# Antibody Fv variants against bacteriophage antitermination protein Q

Target, antitermination protein Q from Salmonella enterica (possibly a single domain): HTYMNHMLICEYLWLQMHDRLRASRKRITDDMTGNLIALAGIMTWNAGQLMSGKENAEIFAPSYAAQEIGVSDKAWWKSYKKHWKFMYDKCAELDLNALEKLMKKI

Starting Fv (each chain numbered sequentially; H: marks heavy, L: light, and target residues have no prefix): VH: EVQLVQSGAEVKEPGSSVKVSCKASGGSLRYYAISWVRQAPGQGLEWMGVIIEVFGYTNYAQKFQGRVTITADESTTTVYMELSSLRSDDTALYYCARTSNIFPGSGFGDNGFDPWGQGTLVTVSS VL: AIRMTQSPSSLSASVGDRVTITCRASQSIRSYLNWYQQKPGKAPKVLIYGASNLQSGVPSRFSGSGSGTDFTLTISRLQPEDFATYYCQQDRSRLYSFGGGTKVEIK

The two are predicted to dock like this:
């Protein structure tokens, strides 16, 4: 996977997230916006690993994603986890076979 | 290979504004972060702000909040930095630089600030 | 914002010396630290990224180490072309910041 392919997937996820946030009419801070963009990038890496076709492809867990964007466990649970799941589900729409292989390990 | 070419030197009066351009050749800026960094004579590097065009995202150092605006023009592959209410201590060499650490821990786009523009000298007369 | 404190602010050294420059972050930046070299009249050039990864084309006498808050740039055998100013910079946050710089001068 190339840098541009990863950026195109990230752009897709962000567009989906942006539309979801507008539909909710909830206001978010600039800091949260930056964090959500970072999460889209992390989820895009996961999507690329799953699309590589490797059965044991290394992906970022939710706890790692929380650590990478620098939010507390409390903030993650209250404010970010639902958006992470939303982006995960959007990636599943792109490549269900790779995501199904990962889910069997859980 | 992407190169960043900046607009020419400017001499400005106190209280005025300056708008510096940073044009890419050899590639698009849409999917990269572009930062502005300045350096006053004999001084260190001072980060001013960043734009990530694809996400419509900007962020600015607190020191420059309210005075700096960073924008992009996709059709010309150009990023602009505008600094208002100029004063003599804004005299500096202003650089644009590509930053690509958008995906922490992934290894993609993680090479620090590279490339840099050639710099634009802005002199604010006292 | 994450403050980067660099020391020393300047040093004098001879060709062949081992030079060590330190950088401290006000909070953990894990390994999200870059080192730059700047010569007079030139834009900075990245030497080290991710605390310890040598940029392509940079001589192996340059090395970086550290994680968390304390970082070191080492030049194992100083060469005439290494007299320059060196900066650390964190990219843990999208509010990037630079250290104050270290000028390496000929003794």
């Amino acid at each position: 996977h190339t840098y541009m392919n990863h950026m195109l997937i990230c752009e897709y996820l962000w567009l989906q997230m942006h539309d979801r946030l507008r539909a909710s009419r909830k206001r978010i801070t600039d800091d949260m916006t930056g964090n959500l963009i970072a999460l889209a990038g992390i989820m895009t890496w996961n999507a690329g690993q799953l699309m590589s076709g490797k059965e044991n492809a290394e992906i970022f867990a939710p706890s790692y994603a929380a650590q990478e964007i620098g939010v507390s466990d409390k903030a993650w649970w209250k404010s970010y986890k639902k958006h992470w799941k939303f982006m995960y589900d959007k990636c599943a729409e792109l490549d269900l076979n790779a995501l199904e292989k990962l889910m069997k390990k859980i | 290979e992407v190169q960043l070419v900046q607009s020419g030197a400017e001499v400005k009066e106190p209280g005025s504004s300056v708008k510096v351009s940073c044009k890419a050749s050899g590639g698009s800026l849409r999917y990269y972060a572009i930062s502005w960094v300045r350096q006053a004579p004999g001084q260190g590097l001072e980060w001013m702000g960043v734009i990530i065009e694809v996400f419509g995202y900007t962020n600015y150092a607190q020191k420059f909040q309210g005075r700096v605006t960073i924008t992009a023009d996709e059709s010309t592959t150009t990023v602009y930095m505008e600094l208002s209410s100029l004063r003599s201590d804004d005299t500096a060499l202003y650089y644009c630089a590509r930053t690509s650490n958008i995906f922490p821990g992934s290894g993609f786009g993680d090479n620090g600030f590279d490339p840099w523009g050639q710099g634009t000298l802005v002199t604010v007369s006292s | 914002a994450i403050r980067m404190t660099q020391s020393p602010s300047s040093l004098s050294a001879s060709v062949g010396d081992r030079v060590t420059i330190t950088c401290r972050a006000s909070q953990s930046i894990r390994s999200y630290l870059n080192w730059y070299q700047q010569k007079p009249g030139k834009a900075p050039k990245v030497l080290i990224y991710g605390a310890s990864n040598l940029q392509s084309g940079v001589p192996s006498r340059f090395s970086g180490s550290g994680s968390g808050t304390d970082f070191t740039l080492t030049i194992s055998r100083l060469q005439p072309e290494d007299f320059a100013t060196y900066y650390c910079q964190q990219d843990r946050s999208r509010l990037y910041s630079f250290g104050g710089g270290t000028k390496v001068e000929i003794k």

All structures and binding effects described here are computed, not measured.

## Round 1: H:Y57L

H:Y57L is predicted to impair binding. In the baseline, initially the starting Fv, H:Tyr57 of CDR-H2 lies against Gly34 and Ile37 on a target helix. The leucine variant cannot be placed reliably, suggesting that hydrophobicity alone is not enough here.

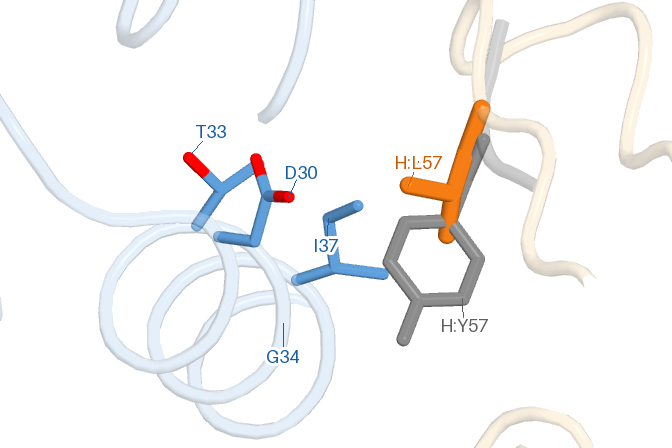
H:Y57L near Asp30, Thr33, Gly34 and Ile37, with the old side chain gray, the new one orange and target residues blue. Here and below, any dashes link polar atoms that lie close in one sampled model; only those that persist from model to model count as bonds in the text.

## Round 2: H:Y32D + H:Y57F + H:P104A

With H:Y32D + H:Y57F + H:P104A, predicted affinity falls sharply. The swaps put a charge where H:Tyr32 meets Tyr3, remove the hydroxyl of H:Tyr57, and replace a rigid CDR-H3 proline that grazes Ile42 and Glu68. No dependable binding mode emerges, and this round cannot apportion the blame.

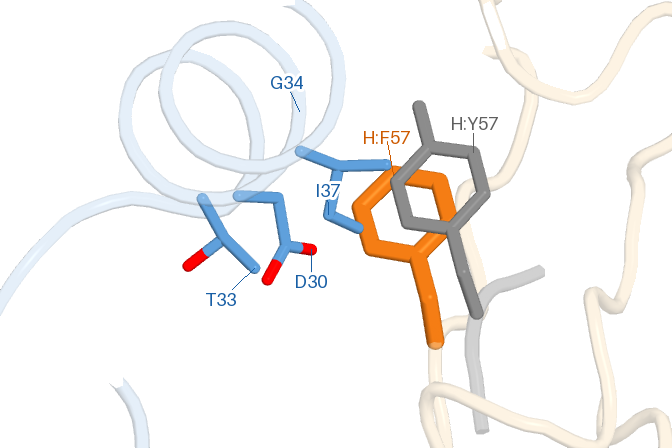
H:Y57F beside Asp30, Thr33, Gly34 and Ile37.

## Round 3: H:F55Y + H:G105K + H:F108Y

H:F55Y + H:G105K + H:F108Y is predicted to destabilize the complex severely. H:Phe55 normally rests on Met7, Cys10, Trp14 and Ile37, and H:Phe108 on Thr2, Tyr3, His6 and Trp45. Added hydroxyls may fit these largely nonpolar patches poorly, or lysine may crowd the spot where H:Gly105 skims Phe60, Tyr64 and Glu68. The variant's placement is uncertain, and the causes cannot be separated.

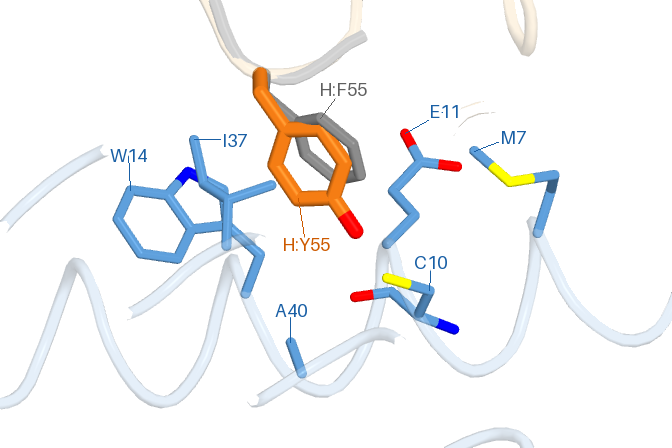
H:F55Y laid onto the baseline pose, near Met7, Cys10, Trp14 and Ile37.

## Round 4: L:R30D

The predicted effect of L:R30D is strongly negative. L:Arg30 in CDR-L1 leans on Gln67 and forms a salt bridge with Glu68. Aspartate is shorter and oppositely charged, so attraction probably turns to repulsion, and the model finds no convincing complex.

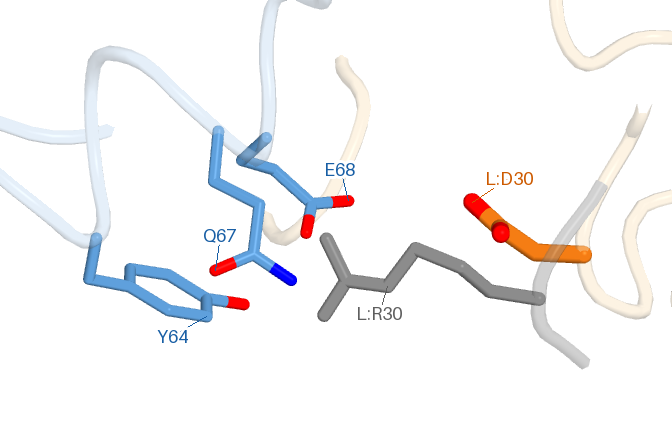
L:R30D facing Tyr64, Gln67 and Glu68.

## Round 5: L:R92H

L:R92H makes the Fv much less likely to bind, by the model. L:Arg92 in CDR-L3 hydrogen-bonds to the backbone of Gln67 and Glu68, near the end of a helix where carbonyls tend to be free. Histidine presumably lacks the reach and positive charge to substitute, and the variant has no reliable placement.

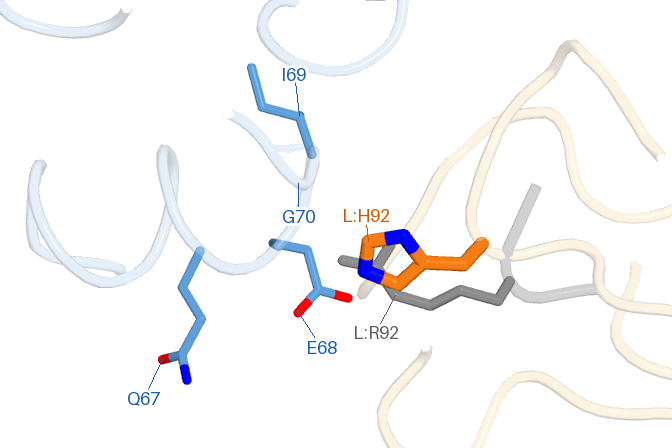
L:R92H next to Gln67, Glu68, Ile69 and Gly70.

## Round 6: H:Y57F

On its own, H:Y57F is predicted to impair binding severely, leaving the arrangement of the complex in doubt. Phenylalanine retains the ring that covers Gly34 and Ile37, so those contacts do not explain the loss, or why leucine fares less badly. Both replacements lack the hydroxyl, which suggests that this group matters.

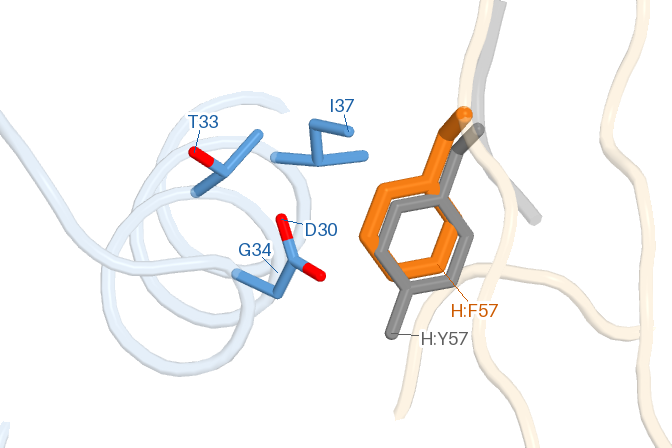
H:Y57F alongside Asp30, Thr33, Gly34 and Ile37.

## Round 7: H:V54S

Predicted affinity falls steeply with H:V54S. The branched side chain of H:Val54 in CDR-H2 sits against Glu11, probably along its aliphatic stem. Serine offers less nonpolar surface and may also support the loop less well, though the variant is modelled too uncertainly to tell.

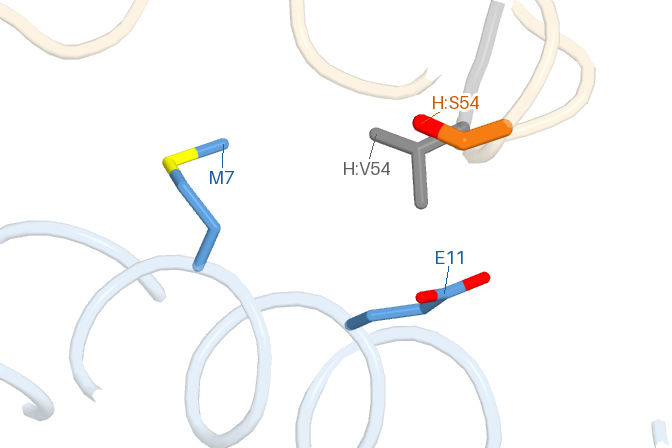
H:V54S near Met7 and Glu11.

## Round 8: H:Y31S

H:Y31S is predicted to destabilize the complex greatly. H:Tyr31 in CDR-H1 spreads over Met4, Met7, Leu8 and Glu11, hydrogen-bonds to Glu11, and bonds through its backbone to Tyr3. Serine keeps a hydroxyl but probably can neither cover this helix face nor reach the glutamate. No trustworthy pose results.

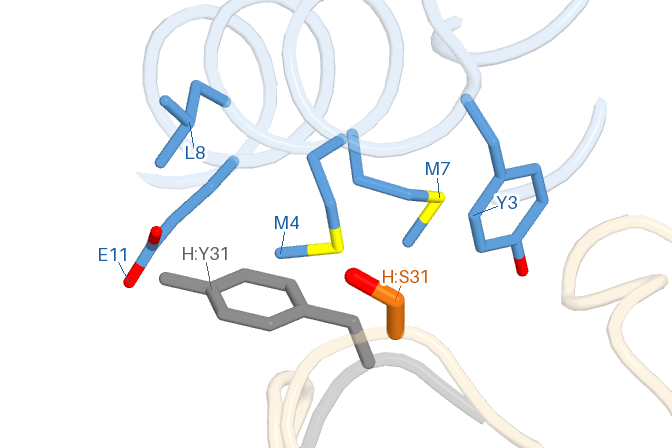
H:Y31S laid onto the baseline pose, by Tyr3, Met4, Met7, Leu8 and Glu11.

## Round 9: L:R94S

For L:R94S, the predicted effect is large and negative. L:Arg94 extends from CDR-L3 to lie over Gly34 and hydrogen-bond to its backbone. Serine is probably too short to do either, and the model cannot settle on a binding mode.

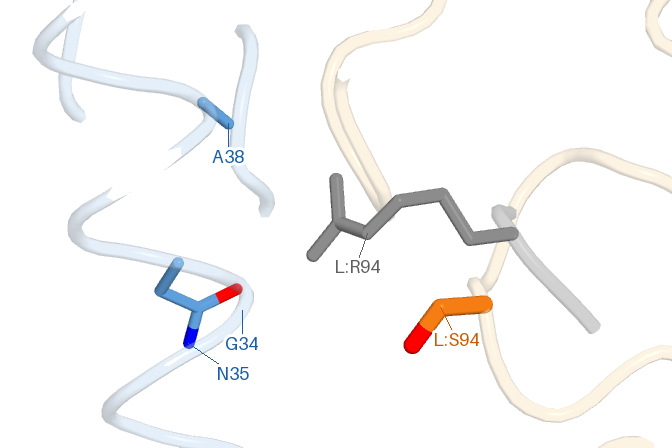
L:R94S opposite Gly34, Asn35 and Ala38.

## Round 10: H:Y32H

H:Y32H lowers predicted affinity. H:Tyr32 rests against Tyr3, whereas the smaller, more polar histidine makes no persistent contact. H:Tyr31 also loses Leu8, and H:Phe55 loses Met7. A new backbone hydrogen bond from H:Phe55 to Trp14 and a contact between H:Tyr57 and Thr33 apparently do not offset the looser hold on the target's first helix.

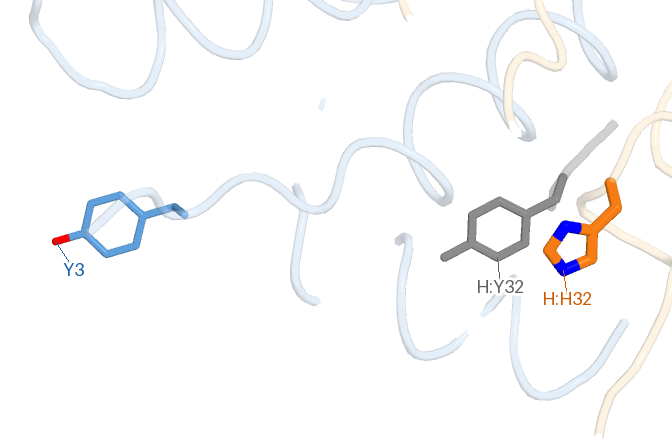
H:Y32H beside Tyr3.

## Round 11: H:F108Q

With H:F108Q, the Fv is far less likely to bind, by the model. The ring of H:Phe108 in CDR-H3 nestles among Thr2, Tyr3, His6 and Trp45. Flexible, polar glutamine is probably a poor match for this aromatic cluster, and the variant cannot be positioned with confidence.

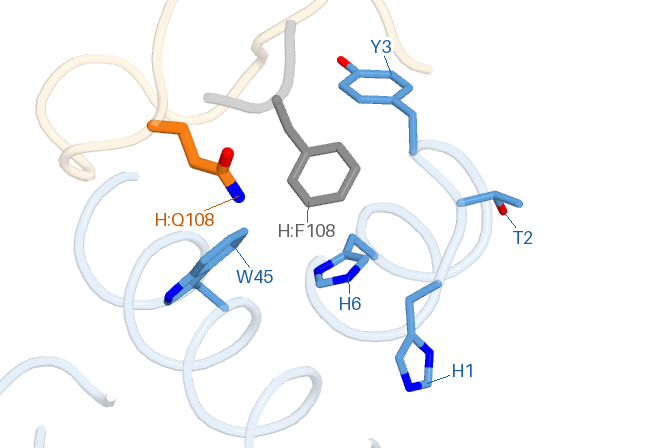
H:F108Q laid onto the baseline pose, among Thr2, Tyr3, His6 and Trp45.

## Round 12: H:G107Y

H:G107Y leaves predicted affinity essentially unchanged. H:Gly107 has no lasting contact, while tyrosine reaches His6 and Trp45. The Trp14 and Thr33 contacts of round 10 reappear, and H:Asn59 hydrogen-bonds to Asp31. Losing glycine's backbone freedom may cancel these gains. The starting Fv remains the baseline.

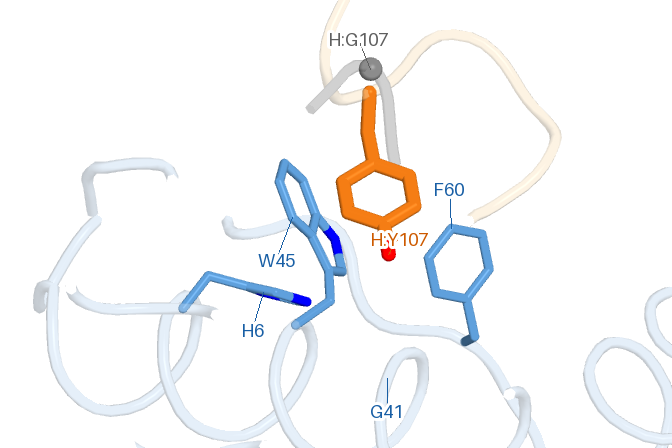
H:G107Y near His6, Gly41, Trp45 and Phe60.

## Round 13: H:S106T

H:S106T is predicted to improve binding. H:Ser106 in CDR-H3 only brushes Trp45, whereas threonine settles against both Ile42 and Trp45. Its extra methyl group plausibly fills a small hydrophobic gap while keeping the hydroxyl. H:Phe55 again bonds to Trp14 and H:Tyr57 reaches Thr33, but these contacts also arise in rounds 10 and 12 without benefit. This variant becomes the baseline.

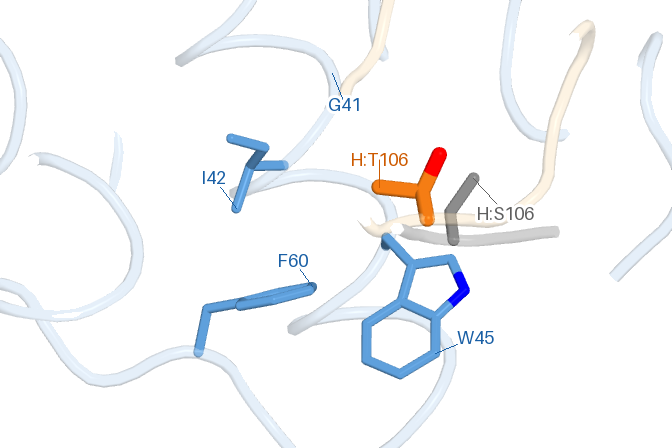
H:S106T with Gly41, Ile42, Trp45 and Phe60.

## Round 14: H:I34V + H:I102L + L:L95P

Predicted affinity rises substantially with H:I34V + H:I102L + L:L95P. In CDR-H3, H:Ile102 only skims Tyr3 and Ala38, while leucine, branching farther from the backbone, lies against Met7. H:Val34 and L:Pro95, like the residues they replace, make no sustained target contact and could act through loop shape.

Elsewhere, H:Ser100 gains Tyr3, and H:Phe103 trades Cys10 for Tyr3 and Thr44. H:Thr106 leaves Ile42, and L:Arg94 no longer lies over Gly34. The pattern suggests a better-seated CDR-H3, although no single swap can be credited. All three are carried into the new baseline.

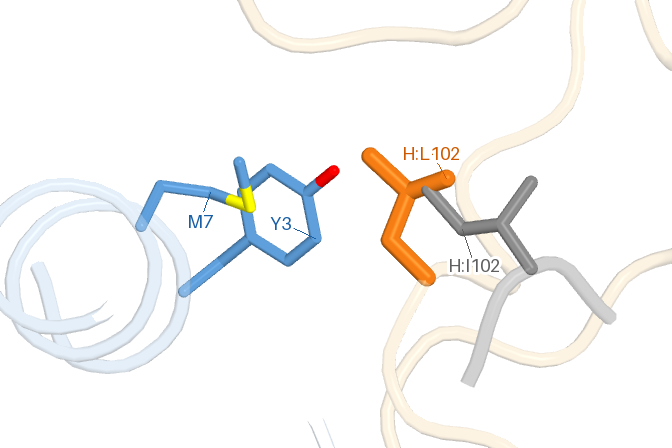
H:I102L near Tyr3 and Met7.

## Round 15: H:D110N

The predicted effect of H:D110N is negative. Neither aspartate nor asparagine at this CDR-H3 position holds a contact with the target. However, H:Phe103 slips from Tyr3 and Thr44 back to Cys10, H:Thr106 regains Ile42, and H:Pro104 loses Ala38. This partly reverses the shifts of round 14, hinting that the aspartate helps maintain the loop's conformation.

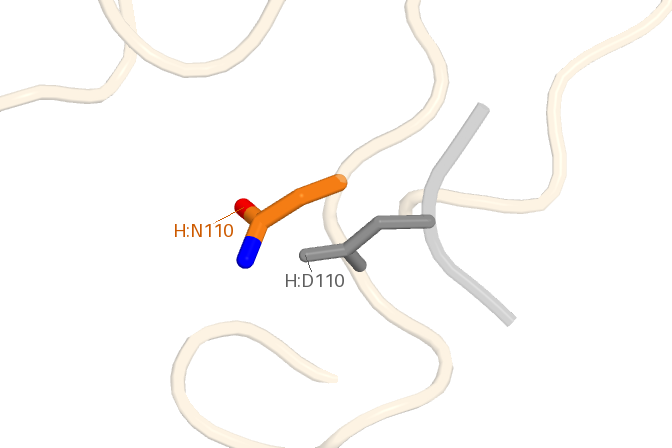
H:D110N, with no target residue close enough to be drawn.

## Round 16: H:Y31W + H:N59T + H:G105L

H:Y31W + H:N59T + H:G105L is predicted to impair binding heavily. Tryptophan is bulkier than H:Tyr31 and lacks its hydroxyl, putting the bond to Glu11 at risk. Leucine may crowd position H:105, where the glycine backbone now hydrogen-bonds to Glu68. H:Asn59 has only marginal contact with Asp30 and Asp31. The model offers no credible complex, and the individual effects remain unresolved.

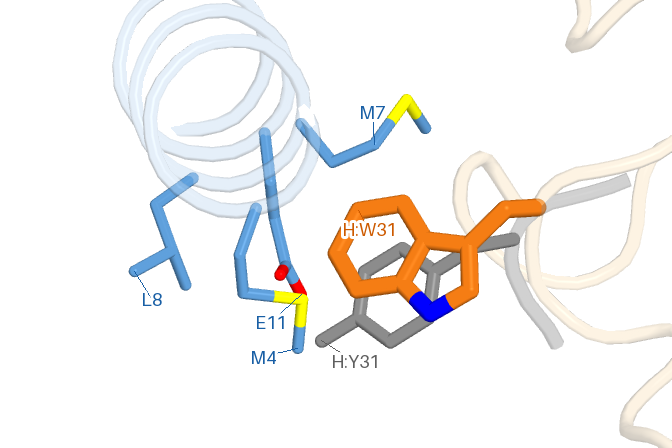
H:Y31W against Met4, Met7, Leu8 and Glu11.

## Round 17: H:Y31S + H:S100W + H:T106I

By the model, H:Y31S + H:S100W + H:T106I is much less likely to bind, and its placement is unclear. H:Y31S, already highly unfavorable in round 8, could suffice to explain this. Tryptophan also adds bulk where H:Ser100 meets Tyr3, and isoleucine removes the hydroxyl of H:Thr106, which now rests on Trp45 and Phe60. Neither of these swaps is tested alone.

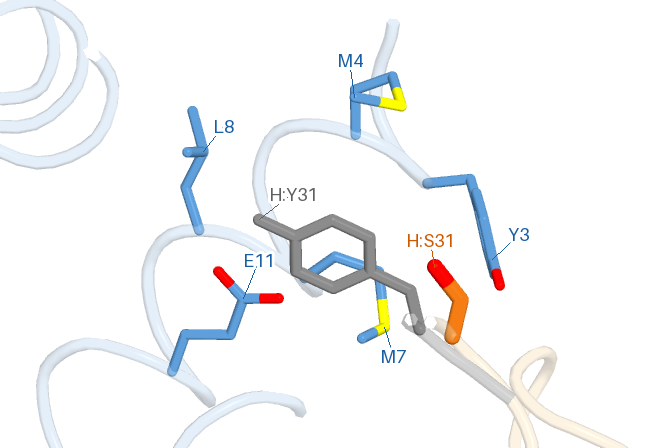
H:Y31S near Tyr3, Met4, Met7, Leu8 and Glu11.

## Round 18: H:Y32H + H:Y57M + H:N59L

Predicted affinity falls markedly with H:Y32H + H:Y57M + H:N59L, and no well-defined complex forms in the model. In this baseline, H:Tyr57 covers Thr33, Gly34 and Ile37 and hydrogen-bonds to the backbone of Asp30, a bond that methionine's side chain cannot donate. H:Y32H is unfavorable alone, and H:N59L brings a nonpolar group near Asp30 and Asp31. Any of the three may contribute.

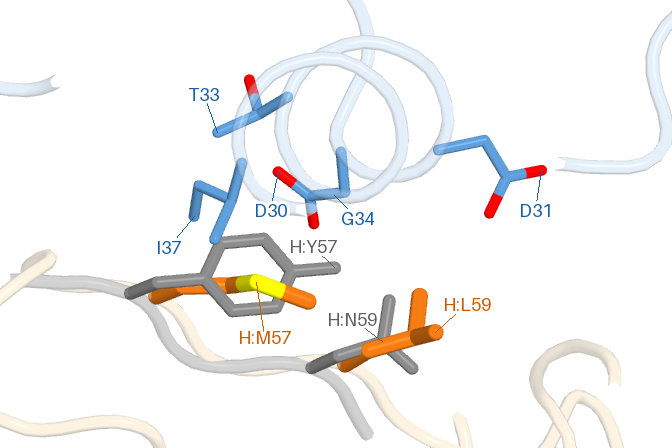
H:Y57M + H:N59L beside Asp30, Asp31, Thr33, Gly34 and Ile37.

## Final design

The best design is the baseline set in round 14, carrying H:I34V + H:I102L + H:S106T + L:L95P. Its interface is modelled with confidence, and its predicted affinity is far above that of the starting Fv.

Final sequence: VH: EVQLVQSGAEVKEPGSSVKVSCKASGGSLRYYAVSWVRQAPGQGLEWMGVIIEVFGYTNYAQKFQGRVTITADESTTTVYMELSSLRSDDTALYYCARTSNLFPGTGFGDNGFDPWGQGTLVTVSS VL: AIRMTQSPSSLSASVGDRVTITCRASQSIRSYLNWYQQKPGKAPKVLIYGASNLQSGVPSRFSGSGSGTDFTLTISRLQPEDFATYYCQQDRSRPYSFGGGTKVEIK

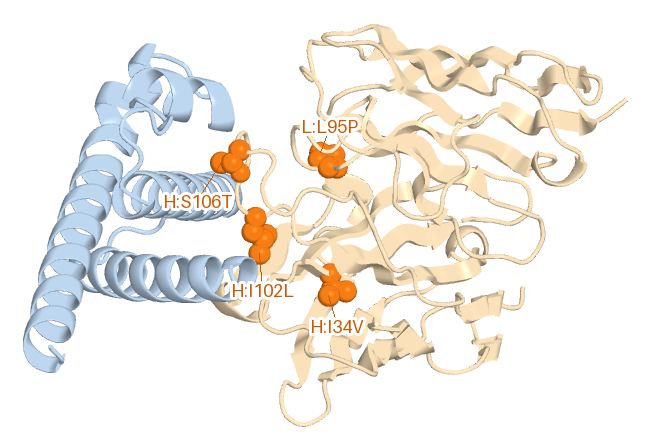
The final complex, with the target pale blue, the binder pale orange and the side chains that differ from the start as orange spheres.

## What the predictions favor

Along the target's first helix, the predictions favor aromatic and hydrophobic cover: H:Tyr31 over Met4 and Met7, H:Tyr32 on Tyr3, and H:Phe55 between Met7, Cys10, Trp14 and Ile37. Glu11 is met by a salt bridge from H:Arg30, a hydrogen bond from H:Tyr31 and the nonpolar side chain of H:Val54. The stretch from Asp30 to Ile37 favors tyrosine at H:57, apparently for its hydroxyl as well as its packing.

CDR-H3 supplies a close, mostly nonpolar fit, with H:Leu102 on Met7, H:Phe103 spanning from Tyr3 to Thr44, H:Thr106 on Trp45 and Phe60, and H:Phe108 among Tyr3, His6 and Trp45. Glu68 favors positive charge and hydrogen-bond donors, provided by L:Arg30, L:Tyr32, L:Arg92 and the backbone of H:Gly105. Arginine is also preferred to serine at L:94, although its Gly34 contacts do not persist in the final model.

The predictions disfavor acid facing Glu68, shortened light-chain arginines, smaller or more polar replacements for the contacting aromatics and H:Val54, and neutralization of H:Asp110. Added bulk brings no benefit at H:107. The predicted gains come from modest swaps in and around CDR-H3 and its supporting residues, with the main anchors left in place.